User: How does this nanobody sit on its target, a carrier domain-containing protein from Planctomycetota?

Target: MDRTELSQMLLELVEDETGDKFSEISDDTDLRTGLRLDSLDMVSLILKIETRLSIKIESDELNGVTTVGRMLDLLQAKLDSCADRKAA

Starting nanobody: EVQLVESGGGLVKPGGSLRLSCAASGFVFSLSVMAWFRQAPGKEREFVSAISEAEYTRYADSVKGRFTISRDNAKNSLYLQMNSLRAEDTAVYYCAAQGEKRHSGTVAYWGQGTLVTVSS

The predicted pose of the binder on its target:
């Protein structure tokens, strides 16, 4: 899944969590204040991401992941890590 | 009116087990993400476990392998089976539910909490 697809998935899930529509988000958008996600919304969002992508995100990995861009970086890294063992 | 009522807390020795329950009403339980959080004295409330409407689960690293979250949609109930309890599990445990979506955000609902004390 490329970064554009990850961004679209993240937006879809955030809109589902908040009940709001976001016509535009950027990598600098704060996940909590910019997207109006409370602590339970964040837990729900992470759970849905893990389910959709079939990955697990440890709590330590979420340290400092406060923006859309940082979240996308994390997700890309997790997906690349899962792909590491595939034949070239 | 949304209500979340936890029960099953108590005093238990290290290595023991408890099962927490949360009775829910006032919302469509089967469509909600449900979670357990806990707060030890002098600490911030922290995530313990969550379960989606489709029963996918997530656990804090500190409780993986020891705690099991579950739900029974027929009884509108959320559960937490806690095994191999340790002193650091001592806290007030809270049931939480995502509320209805609204224009400015989601309203979260919280129970009153149930105290779990793990001590010799």
């Amino acid at each position: 899944m490329d970064r554009t697809e990850l961004s679209q998935m993240l937006l879809e899930l955030v809109e589902d969590e908040t009940g709001d529509k976001f016509s535009e988000i950027s990598d600098d958008t704060d996940l909590r204040t910019g997207l109006r996600l409370d602590s339970l919304d964040m837990v729900s969002l992470i759970l849905k991401i893990e389910t959709r992508l079939s990955i697990k995100i440890e709590s330590d990995e979420l340290n400092g992941v406060t923006t859309v861009g940082r979240m996308l970086d994390l997700l890309q890294a997790k997906l690349d890590s899962c792909a590491d063992r595939k034949a070239a | 009116e949304v209500q979340l009522v936890e029960s099953g807390g108590g005093l238990v020795k290290p290595g023991g087990s408890l099962r927490l329950s949360c009775a829910a009403s006032g919302f469509v339980f089967s469509l909600s993400v449900m979670a357990w959080f806990r707060q030890a004295p002098g600490k911030e409330r922290e995530f313990v476990s969550a379960i989606s409407e489709a029963e996918y689960t997530r656990y804090a690293d500190s409780v993986k392998g020891r705690f099991t979250i579950s739900r029974d949609n027929a009884k509108n109930s959320l559960y937490l089976q806690m095994n191999s309890l340790r002193a650091e599990d001592t806290a007030v445990y809270y049931c939480a539910a995502q509320g209805e979506k609204r224009h400015s955000g989601t309203v979260a609902y919280w129970g009153q909490g149930t105290l779990v004390t793990v001590s010799s």

Reply: All structures and outcomes here are computed predictions, with nothing measured experimentally. Numbering is sequential along each chain, and residues are the binder's unless marked as the target's.

The nanobody covers a largely helical surface. In CDR3, Gln98 hydrogen-bonds to target Glu17, Asp41 and Ser44 and rests on target Leu40. CDR2 lies against target Leu47 and Thr51, with Arg58 forming a salt bridge to target Glu50. From the framework, Phe47 meets target Val43 and Lys64 pairs with target Glu58.

User: With that as the parent, what does p.Tyr56Leu + p.Ser104Trp do in the first round?

Reply: Tyr56 in CDR2 rests on target Thr51, while Ser104 in CDR3 grazes target Asp20 and Arg36. The pair is a predicted loss, so the parent stays. Leu56 lies against target Leu47 and Glu50, Trp104 only brushes target Asp20, and Arg58 gains a hydrogen bond to target Ser59. These contacts don't explain the loss.

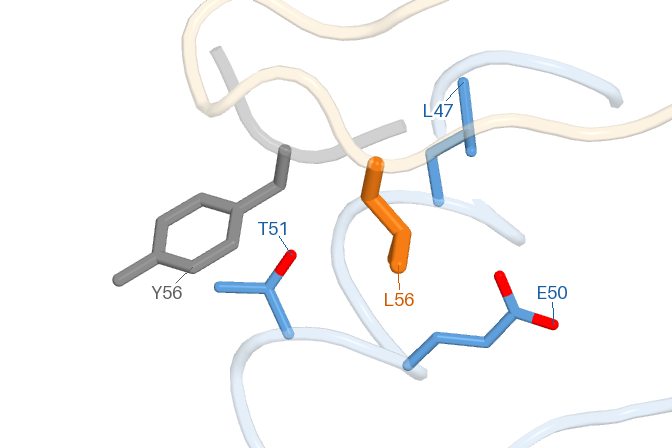
The p.Tyr56Leu replacement, old side chain gray and new orange, with target Leu47, Glu50 and Thr51 in blue. The close-ups each come from a single predicted structure, whose polar contacts are dashed; the text follows the consensus of the predictions, so the two can differ.

User: What about p.Ala54Tyr + p.Ala108Asn?

Reply: Ala54 in CDR2 has no steady contact, and Ala108 in CDR3 touches target Leu40. This variant is a better predicted binder and becomes the parent. Asn108 keeps that contact and adds hydrogen bonds to target Asp38 and Asp41, while Tyr54 finds no lasting partner. An amide donating to carboxylates is the likely benefit, though neither replacement is tested alone.

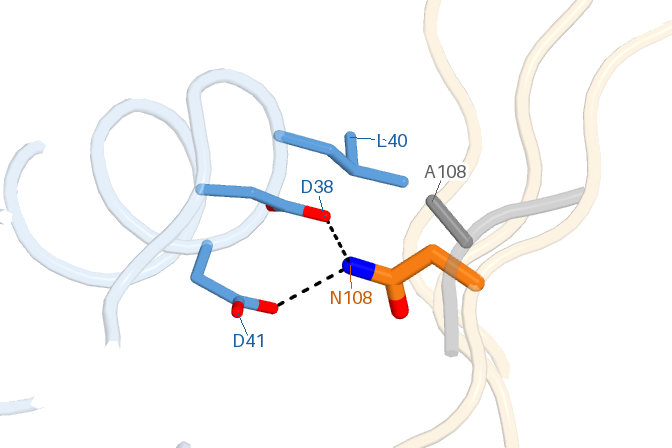
The p.Ala108Asn replacement beside target Asp38, Leu40 and Asp41.

User: And p.Ala97Thr + p.Ser104Phe?

Reply: In CDR3, Ala97 skims target Leu40 and Ser104 now has no regular partner. The pair is predicted to be harmless but no improvement, and is not kept. Thr97 and Phe104 only graze target Leu40 and Asp20 respectively, probably too lightly to matter.

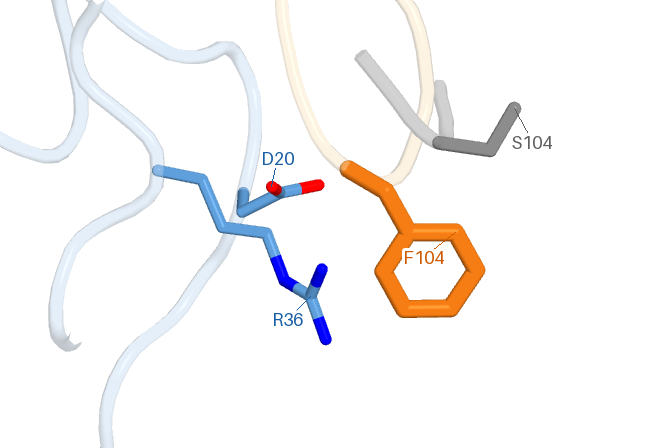
The p.Ser104Phe replacement with target Asp20 and Arg36.

User: How does p.Val33His + p.Ala96Glu fare?

Reply: Val33 in CDR1 sits against target Ser44, and Ala96 in CDR3 against target Leu40. The predicted loss is large, and the parent stands. No reliable binding arrangement emerges, so new contacts are unknown. Larger polar side chains may not fit here, and burying a charge against leucine is generally costly.

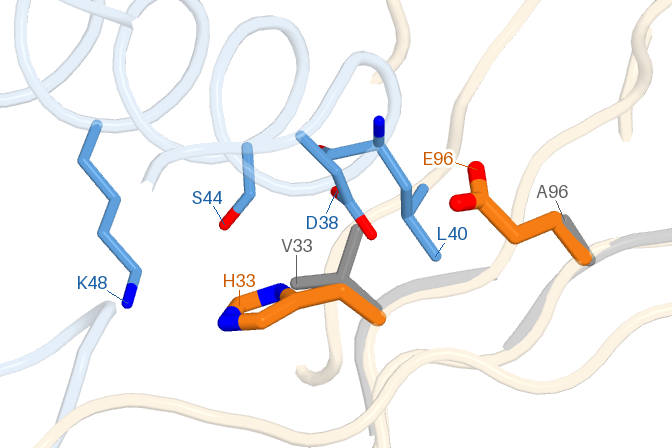
The p.Val33His + p.Ala96Glu variant laid onto the parent's pose, near target Leu40 and Ser44.

User: What happens with p.Ala96Leu + p.Asn108Arg?

Reply: Both old residues touch target Leu40, and Asn108 also bonds to target Asp38 and Asp41. The variant is predicted to bind far worse and is dropped. It cannot be placed with confidence. Arginine might seem suited to aspartates, but two bulkier side chains may overcrowd this patch.

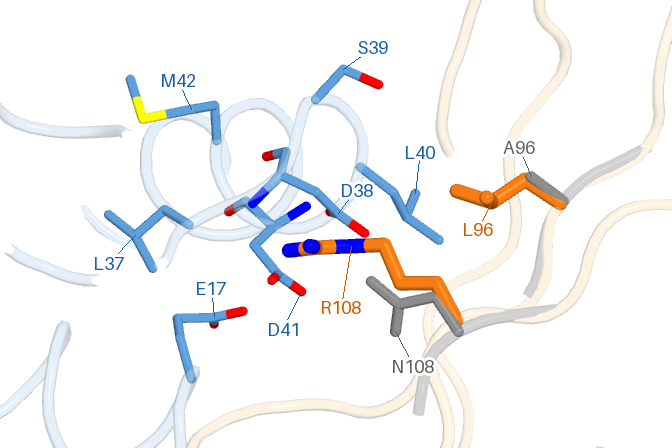
The p.Ala96Leu + p.Asn108Arg variant laid onto the parent's pose, near target Asp38, Leu40 and Asp41.

User: And p.Gln98Arg + p.Lys101Gly?

Reply: Gln98 bonds to target Glu17, Asp41 and Ser44, while Lys101, also in CDR3, touches target Asp16 near the like-charged target Lys48. This is a poorer predicted binder, so the parent remains. Arg98 forms salt bridges with target Glu17 and Asp41, but Gly101 loses touch and Thr106 loses its bond to the target Glu17 backbone. The new charge pairs may not repay the disturbed hydrogen bonds or a more flexible loop.

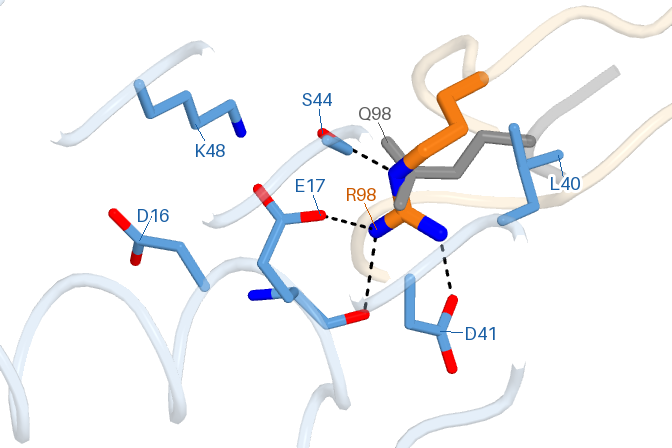
The p.Gln98Arg replacement among target Glu17, Leu40, Asp41 and Ser44.

User: What does p.Gly99Val + p.Thr106Ala do?

Reply: In CDR3, Gly99 has no steady contact and Thr106 bonds to the backbone of target Glu17. The round brings a predicted gain, and both replacements are carried forward. Ala106 nestles against target Glu17, bonding backbone to backbone, while Val99 stays out of contact. Glu100 gains a salt bridge to target Lys48, Gln98 shifts a hydrogen bond from target Glu17 to that lysine, and Lys101 leaves target Asp16. The loop seems to settle more favorably, through either replacement or both.

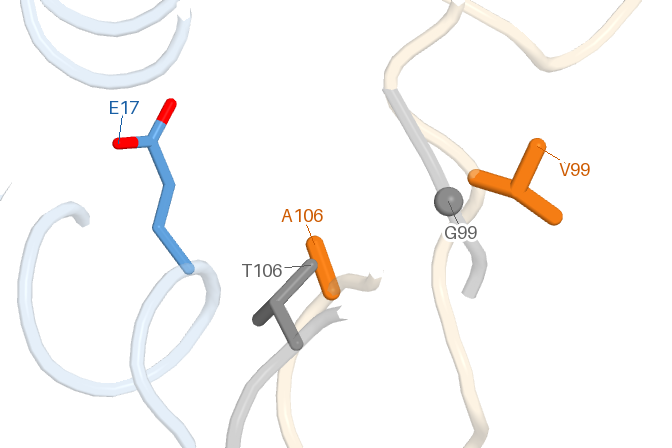
The p.Gly99Val + p.Thr106Ala replacements with target Glu17, the old binder laid onto the new pose.

User: How about p.Ser52Asp + p.Tyr56Arg?

Reply: Both CDR2 residues lightly brush target Leu47, and Tyr56 also target Thr51. The pair is predicted to be very harmful and is discarded. Asp52 meets target Leu47 and bonds to target Thr51, while Arg56 bonds to the backbone of target Glu50 and Ile55. Added bonds don't explain a loss, but placing charges beside a hydrophobic leucine might.

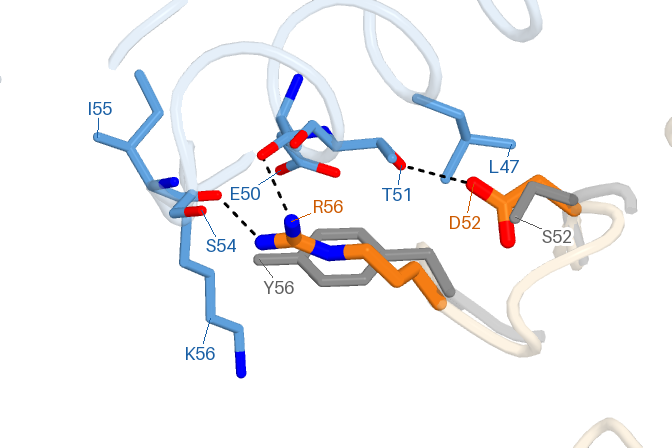
The p.Ser52Asp + p.Tyr56Arg replacements with target Leu47, Glu50, Thr51 and Ile55.

User: And p.Gly105Asn + p.Asn108Tyr?

Reply: Gly105 in CDR3 skims target Asp16 through Gly19, and Asn108 bonds to target Asp38 and Asp41. A large predicted loss leaves the parent in place. The variant has no dependable pose. Tyrosine may be too large to reproduce the amide's bonds, or the loop may need glycine's flexibility.

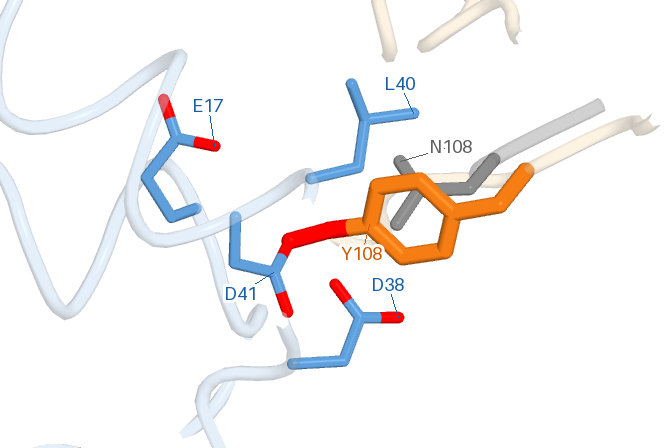
The p.Asn108Tyr replacement with target Asp38, Leu40 and Asp41.

User: What comes of p.Val33Leu + p.Glu100Trp?

Reply: Val33 touches target Ser44, and Glu100 pairs with target Lys48. The variant is predicted to bind worse and is set aside. Leu33 keeps the serine contact, but Trp100 lies against target Asp16, and Gln98 switches a bond from target Lys48 back to target Glu17. Giving up those links to the lysine is a plausible cost, though leucine's bulk could contribute.

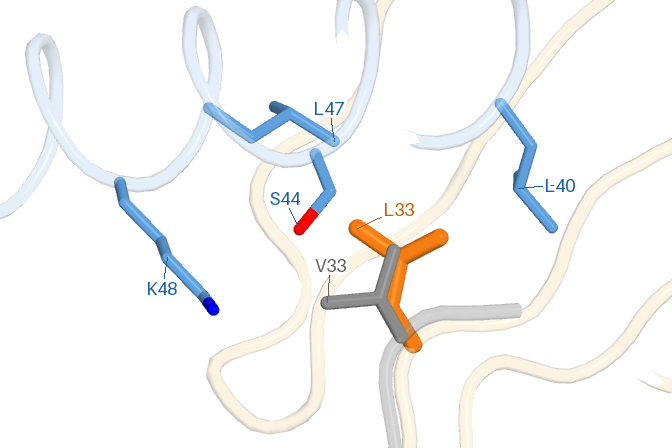
The p.Val33Leu replacement near target Leu40, Ser44, Leu47 and Lys48.

User: And p.Gln98Asn + p.Val107Thr?

Reply: Gln98 now bonds to target Asp41, Ser44 and Lys48, while Val107 in CDR3 has no stable contact. Predicted binding is about the same, and the parent is retained. Asn98 bonds to target Glu17, Asp41 and Ser44, and Thr107 stays clear. The shorter amide apparently does much the same job.

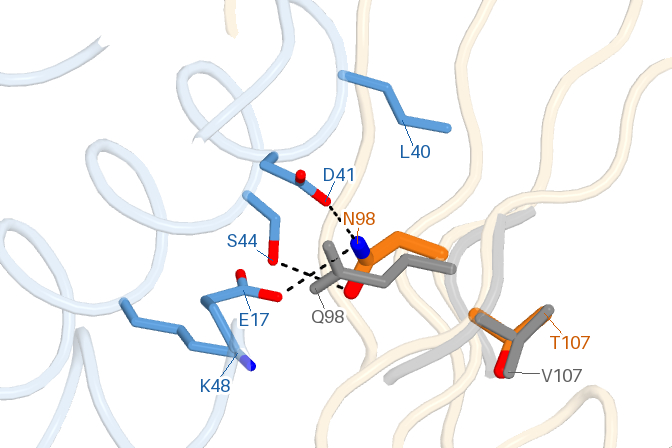
The p.Gln98Asn + p.Val107Thr replacements with target Glu17, Asp41, Ser44 and Lys48.

User: How does p.Tyr56Val + p.Thr57Arg fare?

Reply: In CDR2, Tyr56 grazes target Leu47 and Thr51, and Thr57 bonds through its backbone to target Lys56. Together the replacements are predicted to be helpful, giving a new parent. Val56 sits against target Leu47, and Arg57 preserves the backbone bond. A compact hydrophobic side chain may fit that leucine better, but its share of the gain isn't isolated.

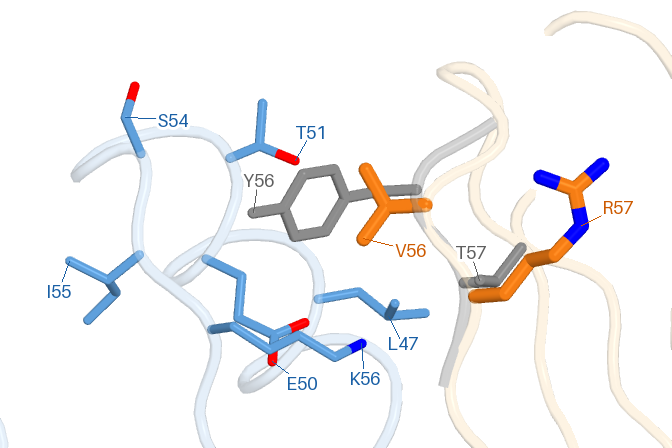
The p.Tyr56Val + p.Thr57Arg replacements with target Leu47, Thr51 and Lys56.

User: What about p.Val56Arg + p.Ser104Gly?

Reply: Val56 rests on target Leu47, and Ser104 just reaches target Thr18 and Gly19. This is a far poorer predicted binder and is not kept. Its placement is too uncertain to show contacts. Arginine may spoil the hydrophobic contact, although glycine could also loosen CDR3.

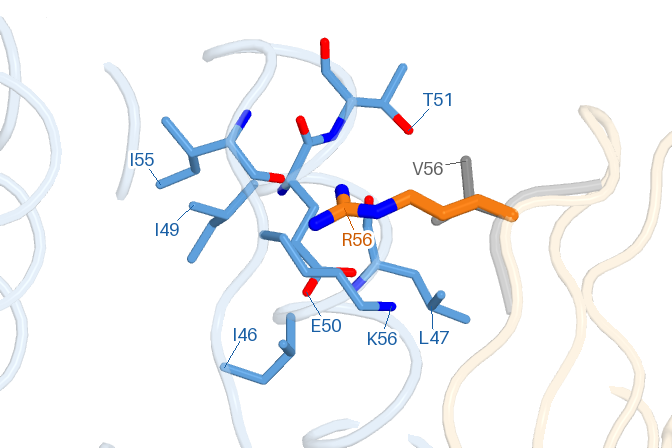
The p.Val56Arg replacement laid onto the parent's pose, near target Ile46, Leu47, Glu50 and Thr51.

User: And p.Ser32Ala + p.Val56Arg?

Reply: Ser32 in CDR1 has no steady partner, while Val56 covers target Leu47. Again the predicted loss is large, and the parent stays. No trustworthy pose emerges. Suspicion falls on Arg56, which this variant shares with the previous one.

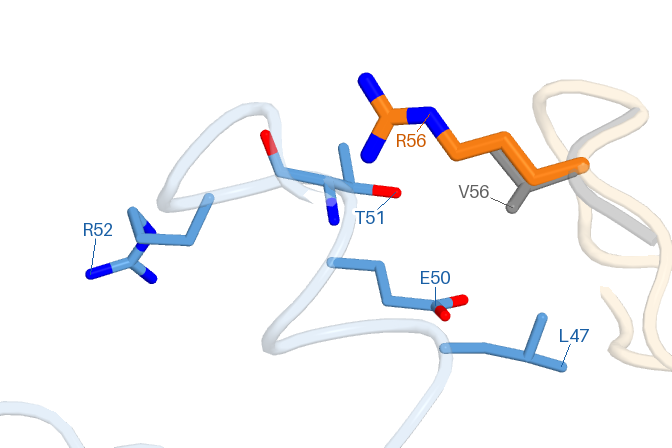
The p.Val56Arg replacement laid onto the parent's pose, near target Leu47, Glu50, Thr51 and Arg52.

User: What does p.Arg57Glu + p.Gln98Asn do?

Reply: Arg57 bonds through its backbone to target Lys56, and Gln98 touches target Leu40 while bonding to target Asp41 and Ser44. The pair is predicted to be roughly neutral and is not adopted. Asn98 retains those contacts and adds a bond to target Glu17. Glu57 keeps the backbone bond, which probably explains why reversing the charge is tolerated.

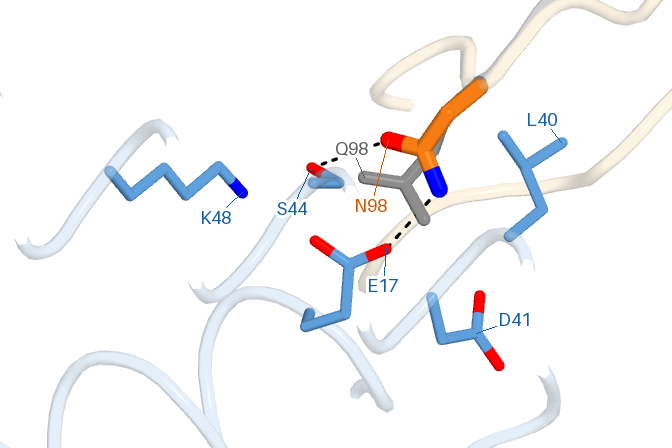
The p.Gln98Asn replacement among target Glu17, Leu40, Asp41 and Ser44.

User: And p.Val56Arg + p.Gln98Asn?

Reply: Val56 meets target Leu47, and Gln98 bonds to target Asp41 and Ser44. The variant is predicted to bind far worse, so the parent holds. It has no convincing placement. Since Asn98 is tolerated in other pairings, Arg56 is the likely cause, perhaps by putting a long, charged side chain on a hydrophobic spot.

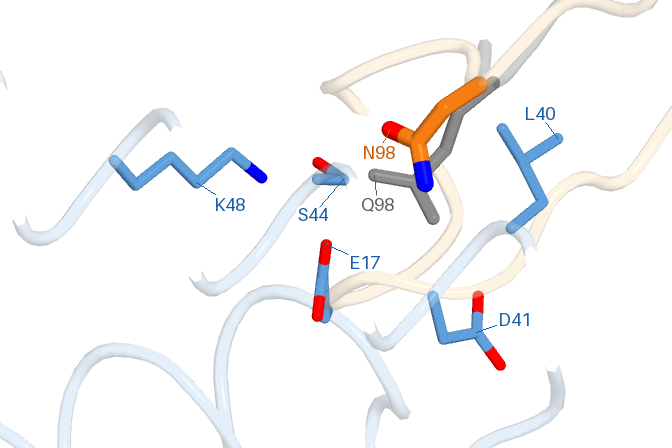
The p.Gln98Asn replacement laid onto the parent's pose, near target Glu17, Leu40, Asp41 and Ser44.

User: Which design is best overall?

Reply: The one carrying p.Ala54Tyr + p.Tyr56Val + p.Thr57Arg + p.Gly99Val + p.Thr106Ala + p.Ala108Asn. It is a far better predicted binder than the start, with a confidently modelled interface in which Tyr54 now rests on target Thr51.

Final nanobody: EVQLVESGGGLVKPGGSLRLSCAASGFVFSLSVMAWFRQAPGKEREFVSAISEYEVRRYADSVKGRFTISRDNAKNSLYLQMNSLRAEDTAVYYCAAQVEKRHSGAVNYWGQGTLVTVSS

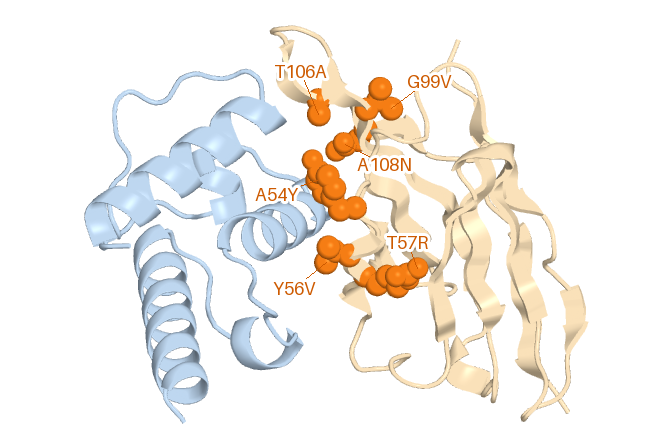
The final complex, target pale blue and binder pale orange, with side chains that differ from the start as orange spheres.

User: So what does this target want from a binder?

Reply: The predictions favor hydrophobic cover ringed by well-fitted polar contacts. Phe37 and Trp110 cover target Leu40, Phe47 covers target Val43, and a compact Val56 suits target Leu47.

Around these, they favor amides: glutamine or asparagine at 98 for target Asp41 and Ser44, and asparagine at 108 for target Asp38 and Asp41. Arg58, Lys64 and Glu100 supply opposite charges to target Glu50, Glu58 and Lys48 respectively. Positions 57 and 106 bond through their backbones, with either charge tolerated at 57 and a small alanine sufficing at 106.

The predictions disfavor arginine at 56 most consistently. On the more limited evidence of paired replacements, they also argue against enlarging Val33 or Ala96, putting bulky residues at 108 or arginine at 98, and giving up the Glu100 salt bridge.